# Side-chain substitutions in a minibinder against a DUF3820 family protein

The target was a DUF3820 family protein from Verrucomicrobiota.

Target sequence: MTDIEREDFRNLLGEIGKMRMPFGKYGPAGVPPRGMPIYDLPPEYLSWFKQRGFPKGRLGELLAVVCEIKDVGMDMVFDPLREANGGRVTYRVKRPRERNFPDSGE

Starting minibinder: SEEEEEELEEEIERLLRQIKRLLRRIKKNGNSKSSIRYVKRMEMPLPAIMRRKMPKRLVIILLFLLLNNVKEYLREHMEEDEEEEEEEQ

A model of the two together, with the target as the first chain:
């Protein structure tokens, strides 16, 4: 592993922190004015993309990484990004917890 | 290539050792419920990362992100320990 590759990983988290969902339910129309930060997207929404294919280009690459981070239980690594970006987006576009989302292994 | 795979495995081992070393330090020096909870929270994803069939490059990304989280925790909660010199790696 070279120092350049480690710098690329650091830049990856920065790119994730700047990326907002540009379309769909969590895009600007559903989460005004700029869409939901991709690190706040619901795991089920990311899983939907995983099954159907992520978008092409950099957006899709970042969504795939976010999906894997959440799948292994590492969502807390986004907490510094949330602080830097003014906190969690609170447009009340949260998942219903009662019955629609699979609990990990429950 | 085979040489590339060995380099990736070595990096994975190095990152794991760094993570475990820092978590051990937090557990030892913190001695509080919040420090213990933090350590458990950071250790929880490790088996899943190592057990999943994912590319080694992705494993390294995940471990690096985890390591950075632990380093920031140390800086914020243990500044008196003067651990800055090892962050450059």
């Amino acid at each position: 592993m070279t120092d350049i590759e480690r710098e690329d990983f650091r830049n990856l988290l920065g790119e994730i922190g700047k990326m907002r969902m540009p379309f769909g339910k969590y895009g600007p129309a559903g989460v005004p004015p700029r869409g939901m930060p991709i690190y706040d997207l619901p795991p089920e929404y990311l899983s939907w993309f995983k099954q159907r294919g992520f978008p092409k280009g950099r957006l899709g690459e970042l969504l795939a990484v976010v999906c894997e981070i959440k799948d292994v239980g590492m969502d807390m690594v986004f907490d510094p990004l949330r602080e830097a970006n003014g906190g969690r987006v609170t447009y009340r576009v949260k998942r219903p917890r009662e019955r629609n989302f699979p609990d990990s292994g429950e | 290539s085979e040489e590339e795979e060995e380099e990736l495995e070595e990096e994975i081992e190095r990152l794991l050792r760094q993570i475990k070393r820092l978590l051990r330090r937090i557990k030892k020096n913190g001695n509080s419920k919040s420090s213990i909870r933090y350590v458990k929270r950071m250790e929880m994803p490790l088996p899943a990362i190592m057990r999943r069939k994912m590319p080694k490059r992705l494993v390294i990304i995940l471990l690096f992100l985890l390591l950075n989280n632990v380093k920031e925790y140390l800086r914020e909660h243990m500044e008196e320990d003067e651990e800055e010199e090892e962050e450059e790696q």

All structures and outcomes were computed rather than measured, and each change in binding reflects how a predictive model judged that variant's interface.

## 1. M42F and I49V

Both substitutions lay in the binder's second helix, where M42 touched target M76 and I49 rested against target V72 and M74. The variant ranked lower than the starting design. It could not be placed reliably on the target, so the effect of the bulkier phenylalanine could not be separated from that of the shorter valine.

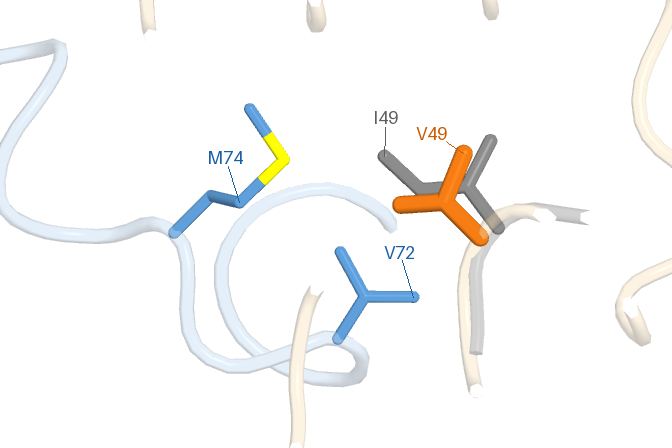
The I49V site beside target V72 and M74, with the old side chain in gray, the new one in orange and target residues in blue. Each close-up shows one of several predicted models, with close polar atoms joined by dashes; a bond that most other predictions lack is treated as absent in the text.

## 2. I49T

Binder I49, the partner of target V72 and M74, was next changed alone, to threonine. The predicted effect was negative, and again no dependable binding geometry emerged. Threonine is smaller and more polar than isoleucine, and together with the valine variant it suggested that this patch favors a larger hydrophobic side chain.

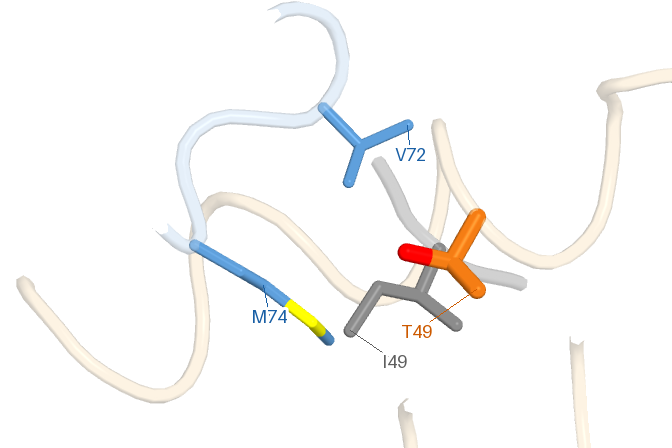
I49T beside target V72 and M74.

## 3. I60L and F64H

In the binder's third helix, I60 lay against target F9, and F64 against target F9 and R10. Replacing them with leucine and histidine left the ranking essentially unchanged, and the starting design remained the current lead. H64 retained target F9, whereas L60 and neighboring I61 lost it. A new salt bridge between binder R57 and target E5 may have offset the reduced packing.

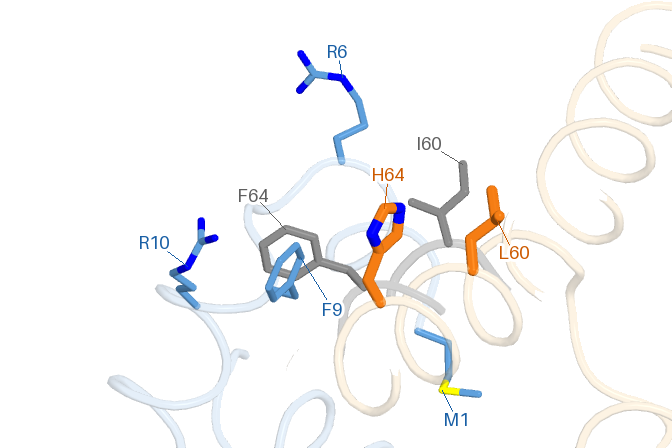
F64H and I60L with target M1, R6, F9 and R10.

## 4. R41K and Q89Y

Binder R41, in the second helix, leaned on target M76, while the terminal Q89 had no persistent partner. With lysine and tyrosine in their places, the variant was neither a better nor a poorer predicted binder, and it was not retained. K41 still met target M76, plausibly because lysine also has a long aliphatic stem, and Y89 formed no lasting contact.

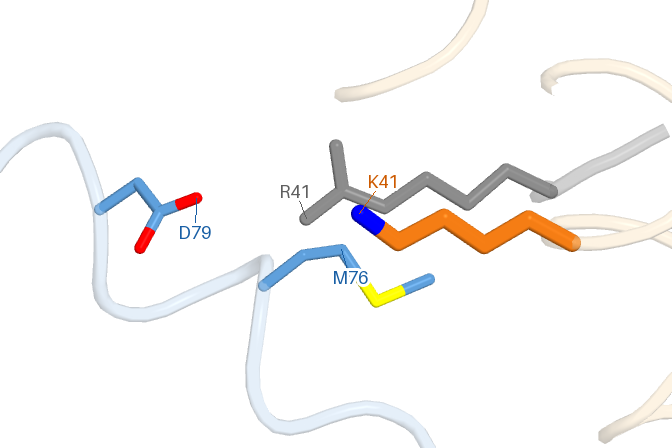
R41K near target M76 and D79.

## 5. L66P

Proline replaced binder L66, a third-helix residue in contact with target M74. The substitution was predicted to destabilize the complex greatly, and no reliable pose was found. Proline lacks the amide hydrogen needed for helical hydrogen bonding, so it probably distorted a helix carrying much of the interface, besides removing the leucine.

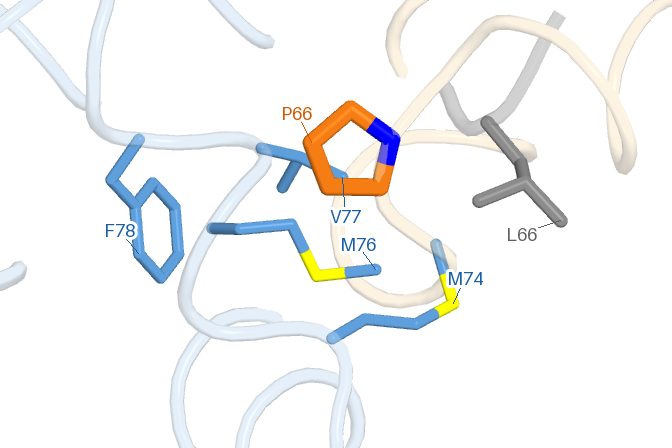
L66P superimposed on the earlier design's pose, with target M74, M76, V77 and F78.

## 6. R41Q and M54Q

Glutamine replaced both binder R41, which touched target M76, and the loop residue M54, which only grazed target E68 and V72. This variant ranked higher and became the current lead.

Q41 kept the contact with target M76, Q54 brushed target V72, and binder L62 gained packing against that same valine. Binder R52 lost its salt bridge to target E68 but also moved away from the like-charged target K50. Closer packing or reduced repulsion may have helped, although neither substitution could be credited alone.

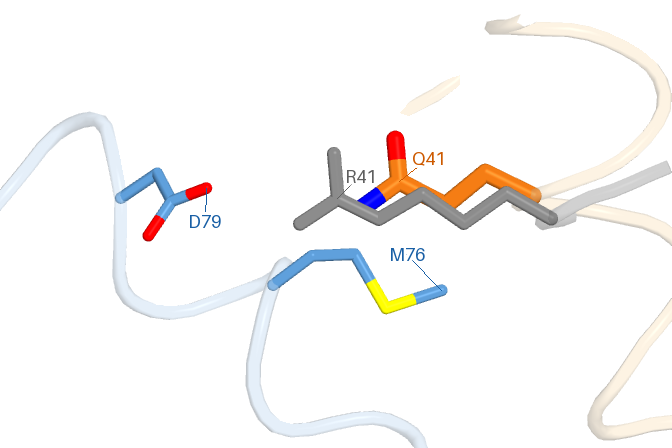
R41Q near target M76 and D79.

## 7. M42F and L65F

Phenylalanine was introduced at binder M42, next to target M76, and at third-helix L65, next to target L13 and I69. The result was a poorer predicted binder than the current lead.

F42 still touched target M76, but F65 now met target F9, R10 and L13 in a shifted pose. Although some contacts formed elsewhere, binder Q41, P45 and A48 lost target M76, M74 and V72, respectively. One or both rings may have been too bulky to let the two helices sit on the target as before.

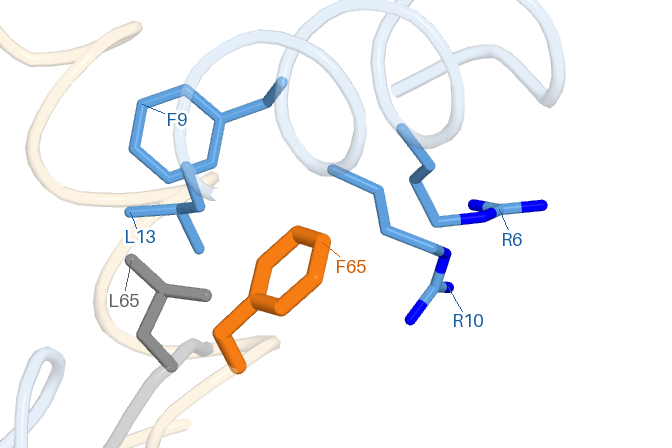
L65F with target R6, F9, R10 and L13, the old binder superimposed on the new pose.

## 8. N69Y

Binder N69, further along the third helix, touched only target V77. Its replacement by tyrosine had a positive predicted effect and was carried forward.

Y69 spanned target M76, V77 and P80, suggesting that the ring covered a nonpolar surface that the short, polar asparagine had left largely unused. Elsewhere, binder R52 formed salt bridges with target E68 and D71 while again approaching target K50, and binder Q41 and L62 lost target M76 and M74, respectively.

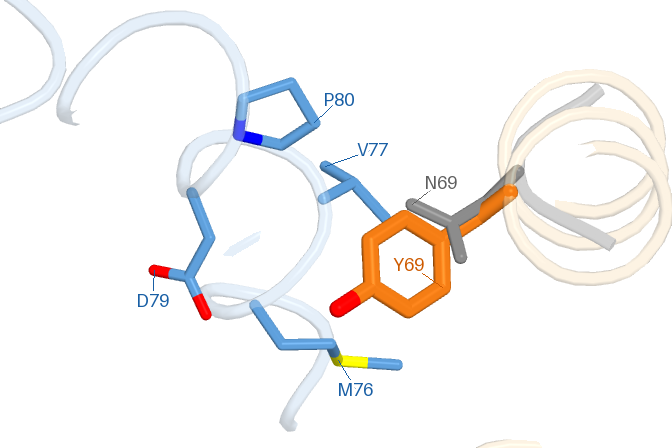
N69Y with target M76, V77, D79 and P80.

## 9. Q54N and R57K

In the current lead, Q54 lightly touched target E68, and R57 in the third helix formed a salt bridge with target E5. The variant carrying asparagine and lysine ranked far lower. It yielded no trustworthy pose, so contacts could not explain why two conservative substitutions cost so much, though both shortened the side chain's reach.

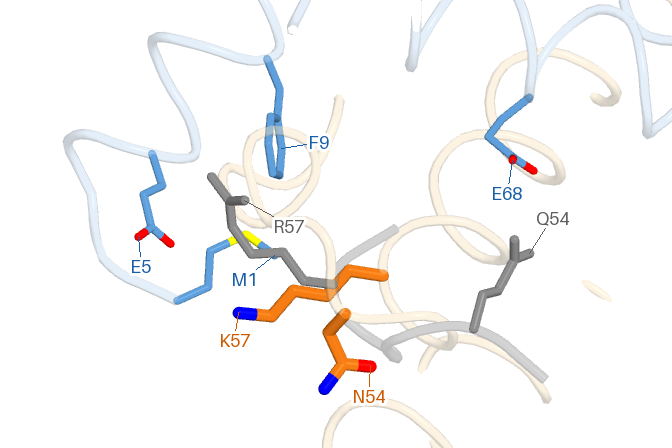
R57K and Q54N superimposed on the earlier design's pose, with target M1, E5, F9 and E68.

## 10. R57H and L66M

Binder R57, paired with target E5, became histidine, and L66, against target M74, became methionine. Together they were predicted to destabilize the complex. M66 preserved its contact, but H57 had no stable partner, and binder R52 lost its salt bridges to target E68 and D71. Histidine is short and mostly uncharged, making lost charge pairing a plausible cause, though methionine may also have contributed.

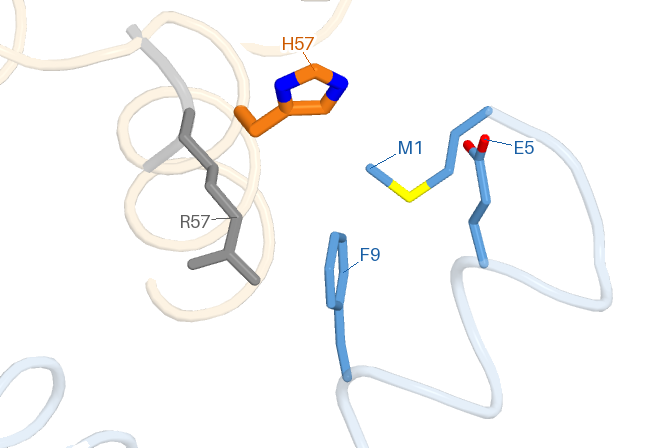
R57H near target M1, E5 and F9.

## 11. I60K and L66K

Lysines replaced binder I60, then in glancing contact with target M1 and F9, and L66, which rested on target M74. The predicted effect was strongly negative.

K60 formed a salt bridge with target E5, while K66 still touched target M74 and hydrogen-bonded to the backbone of target V72. However, the pose shifted, and binder M42, P45 and A48 lost their packing. The new polar bonds apparently could not repay the cost of placing charges against nonpolar surfaces.

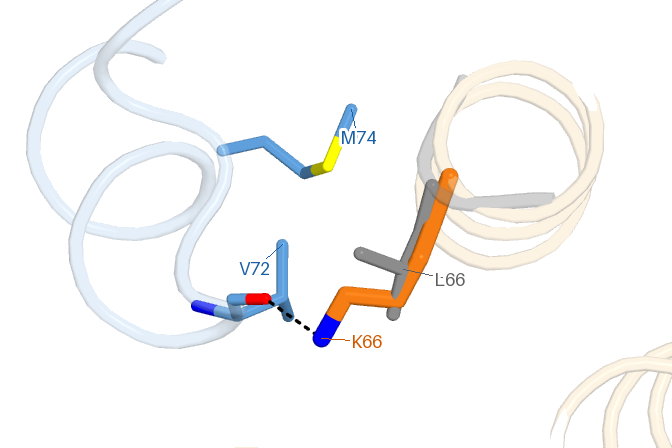
L66K with target V72 and M74, the old binder superimposed on the new pose.

## 12. E11Y

Binder E11, in the first helix, had no consistent target contact in the current lead. Tyrosine at this position gave a much poorer predicted binder, whose placement on the target was uncertain. The contacts offered no explanation, and an effect on the binder's own fold remained only a possibility.

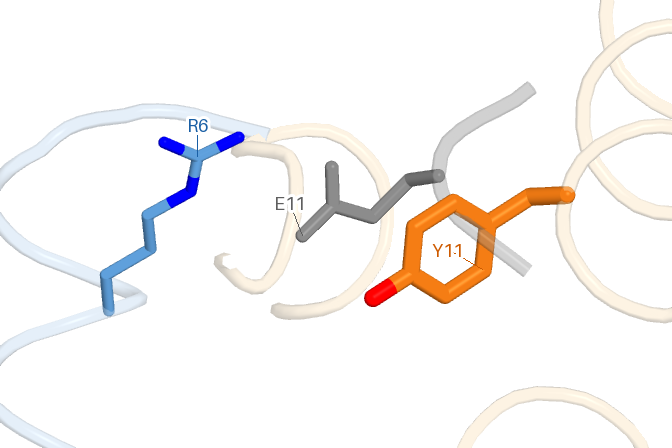
E11Y superimposed on the earlier design's pose, near target R6.

## 13. L58M and L65I

Two third-helix leucines were changed: L58, which touched target E68, and L65, which touched target L13 and I69. The pair was predicted to stabilize the complex, and the variant became the current lead.

M58 reached target V65 as well as E68. I65 gave up target L13, kept target I69, and added target M74 and V77. Binder L62 also gained target E68, and binder Y69 hydrogen-bonded to the backbone of target M76. Since both positions stayed hydrophobic, the joint gain probably came from a better match of shape.

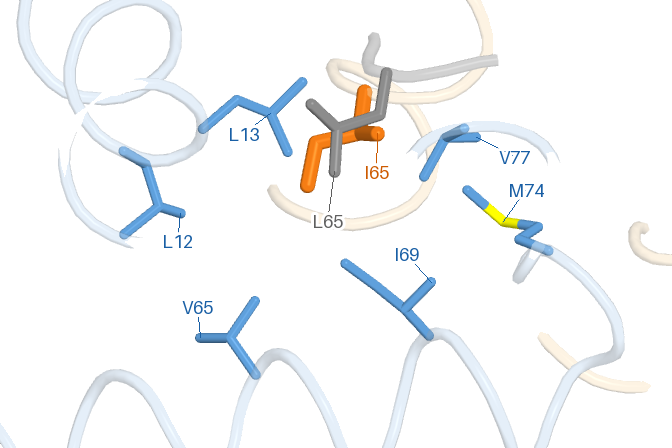
L65I among target L12, L13, V65, I69, M74 and V77.

## 14. E76A

Alanine replaced binder E76, a residue late in the third helix with no regular target partner. The predicted effect was neutral, and the substitution was not kept. A76 likewise stayed off the target, consistent with a position that mattered little to the interface.

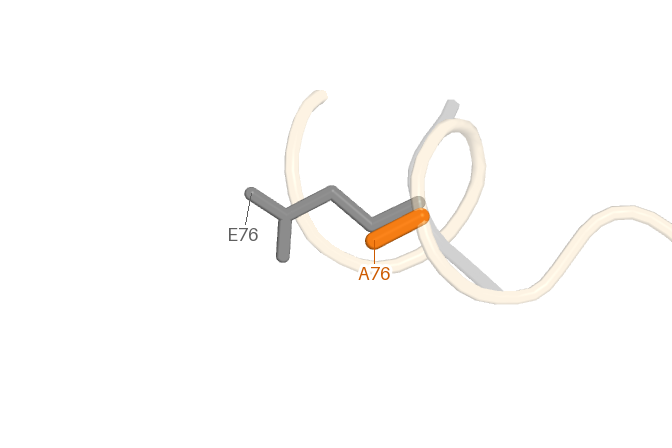
E76A, with no target residue near enough to be drawn.

## 15. P45V and I60A

Binder P45, in the second helix, sat against target M74, and I60 against target F9. With valine and alanine at these positions, the variant ranked lower. V45 kept its contact, but A60 scarcely reached target F9. Binder L62 lost target V72, and binder Y69 lost both its hydrogen bond and target P80, suggesting that one or both substitutions loosened packing across the interface.

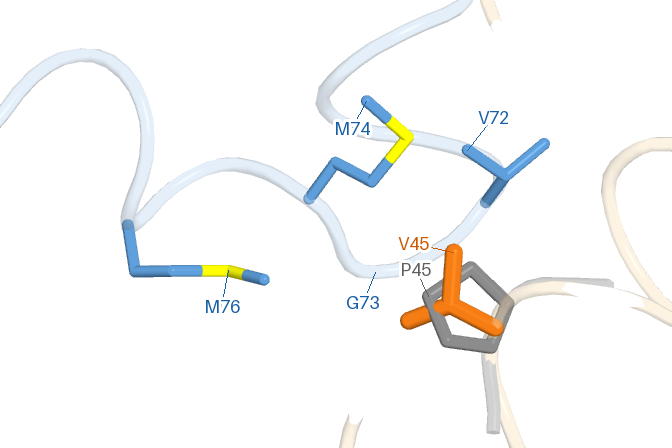
P45V beside target V72, G73, M74 and M76.

## 16. M44R and A48N

On the second helix, binder M44 made no sustained target contact, while A48 touched target V72. Arginine and asparagine there ranked about level with the current lead and were not adopted. R44 found no partner, whereas N48 kept the packing on target V72 and added a hydrogen bond to its backbone. That bond may only have balanced the cost of removing water from the amide.

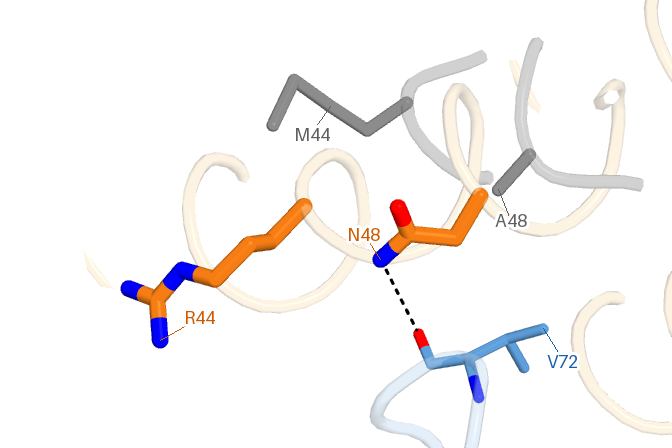
A48N and M44R with target V72.

## 17. L16T and I60A

Threonine replaced binder L16, a first-helix residue with no lasting target contact, and alanine again replaced I60, the partner of target F9. This variant was a poorer predicted binder. Neither new residue engaged the target steadily. Both variants containing I60A had ranked lower, hinting that alanine was too small, although L16T might also have weakened the binder's internal packing.

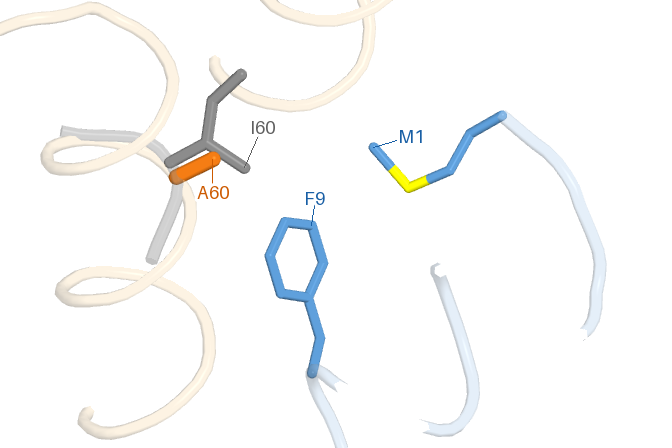
I60A near target M1 and F9.

## 18. E83D

Binder E83, in the acidic C-terminal tail, had no stable contact with the target. Shortening it to aspartate had a large negative predicted effect. D83 kept the charge and also lacked a target partner, so the contacts did not account for this result.

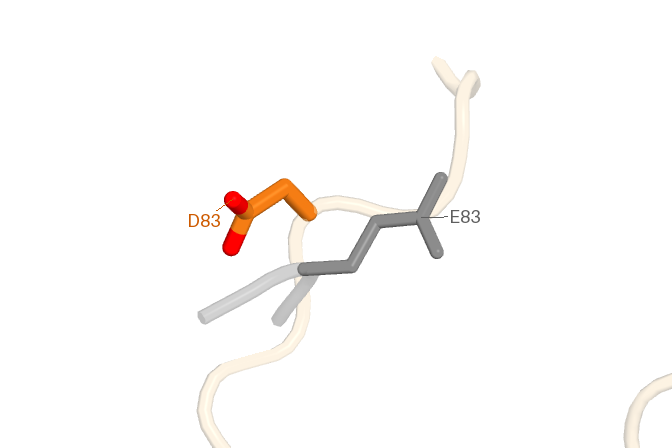
E83D, with no target residue close enough to be shown.

## The final design

The best design was variant 13, which carried R41Q, M54Q, L58M, L65I and N69Y and ranked far higher than the starting minibinder. Its interface was predicted with confidence.

Final sequence: SEEEEEELEEEIERLLRQIKRLLRRIKKNGNSKSSIRYVKQMEMPLPAIMRRKQPKRMVIILLFILLNYVKEYLREHMEEDEEEEEEEQ

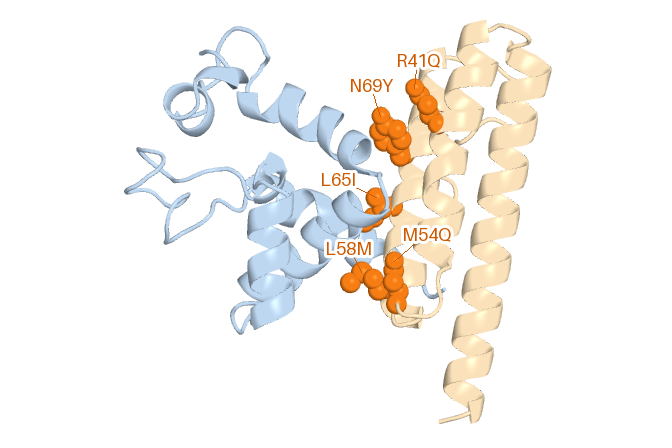
The final complex, with the target in pale blue, the binder in pale orange and side chains that differ from the start as orange spheres.

## What the predictions favored

The predictions favored a largely hydrophobic face built from two binder helices. On the second helix, M42, P45, A48 and I49 covered target V72, M74 and M76. Position 49 did better with isoleucine than with threonine, while position 48 tolerated asparagine. On the third helix, M58, L62, I65 and L66 supplied aliphatic packing across target V65, E68, I69, V72, M74 and V77. Tyrosine at binder position 69 extended this surface to target M76 and P80, and was the only gain traced to a single substitution.

Binder I60, I61 and F64 formed a second patch around target F9. Leucine at 60 with histidine at 64 was tolerated, but variants with alanine or lysine at 60 ranked lower. At the margins, the predictions favored glutamines at binder positions 41 and 54, tested as a pair, and both variants that replaced R57 fared worse, each alongside another substitution.

The changes to avoid were proline at binder position 66, paired lysines at 60 and 66, and the combinations containing M42F, including that with L65F. New polar bonds did not ensure a higher rank, particularly when existing packing was lost. Nor were positions without steady target contacts always free to vary, since E11Y and E83D each carried a large, unexplained predicted cost.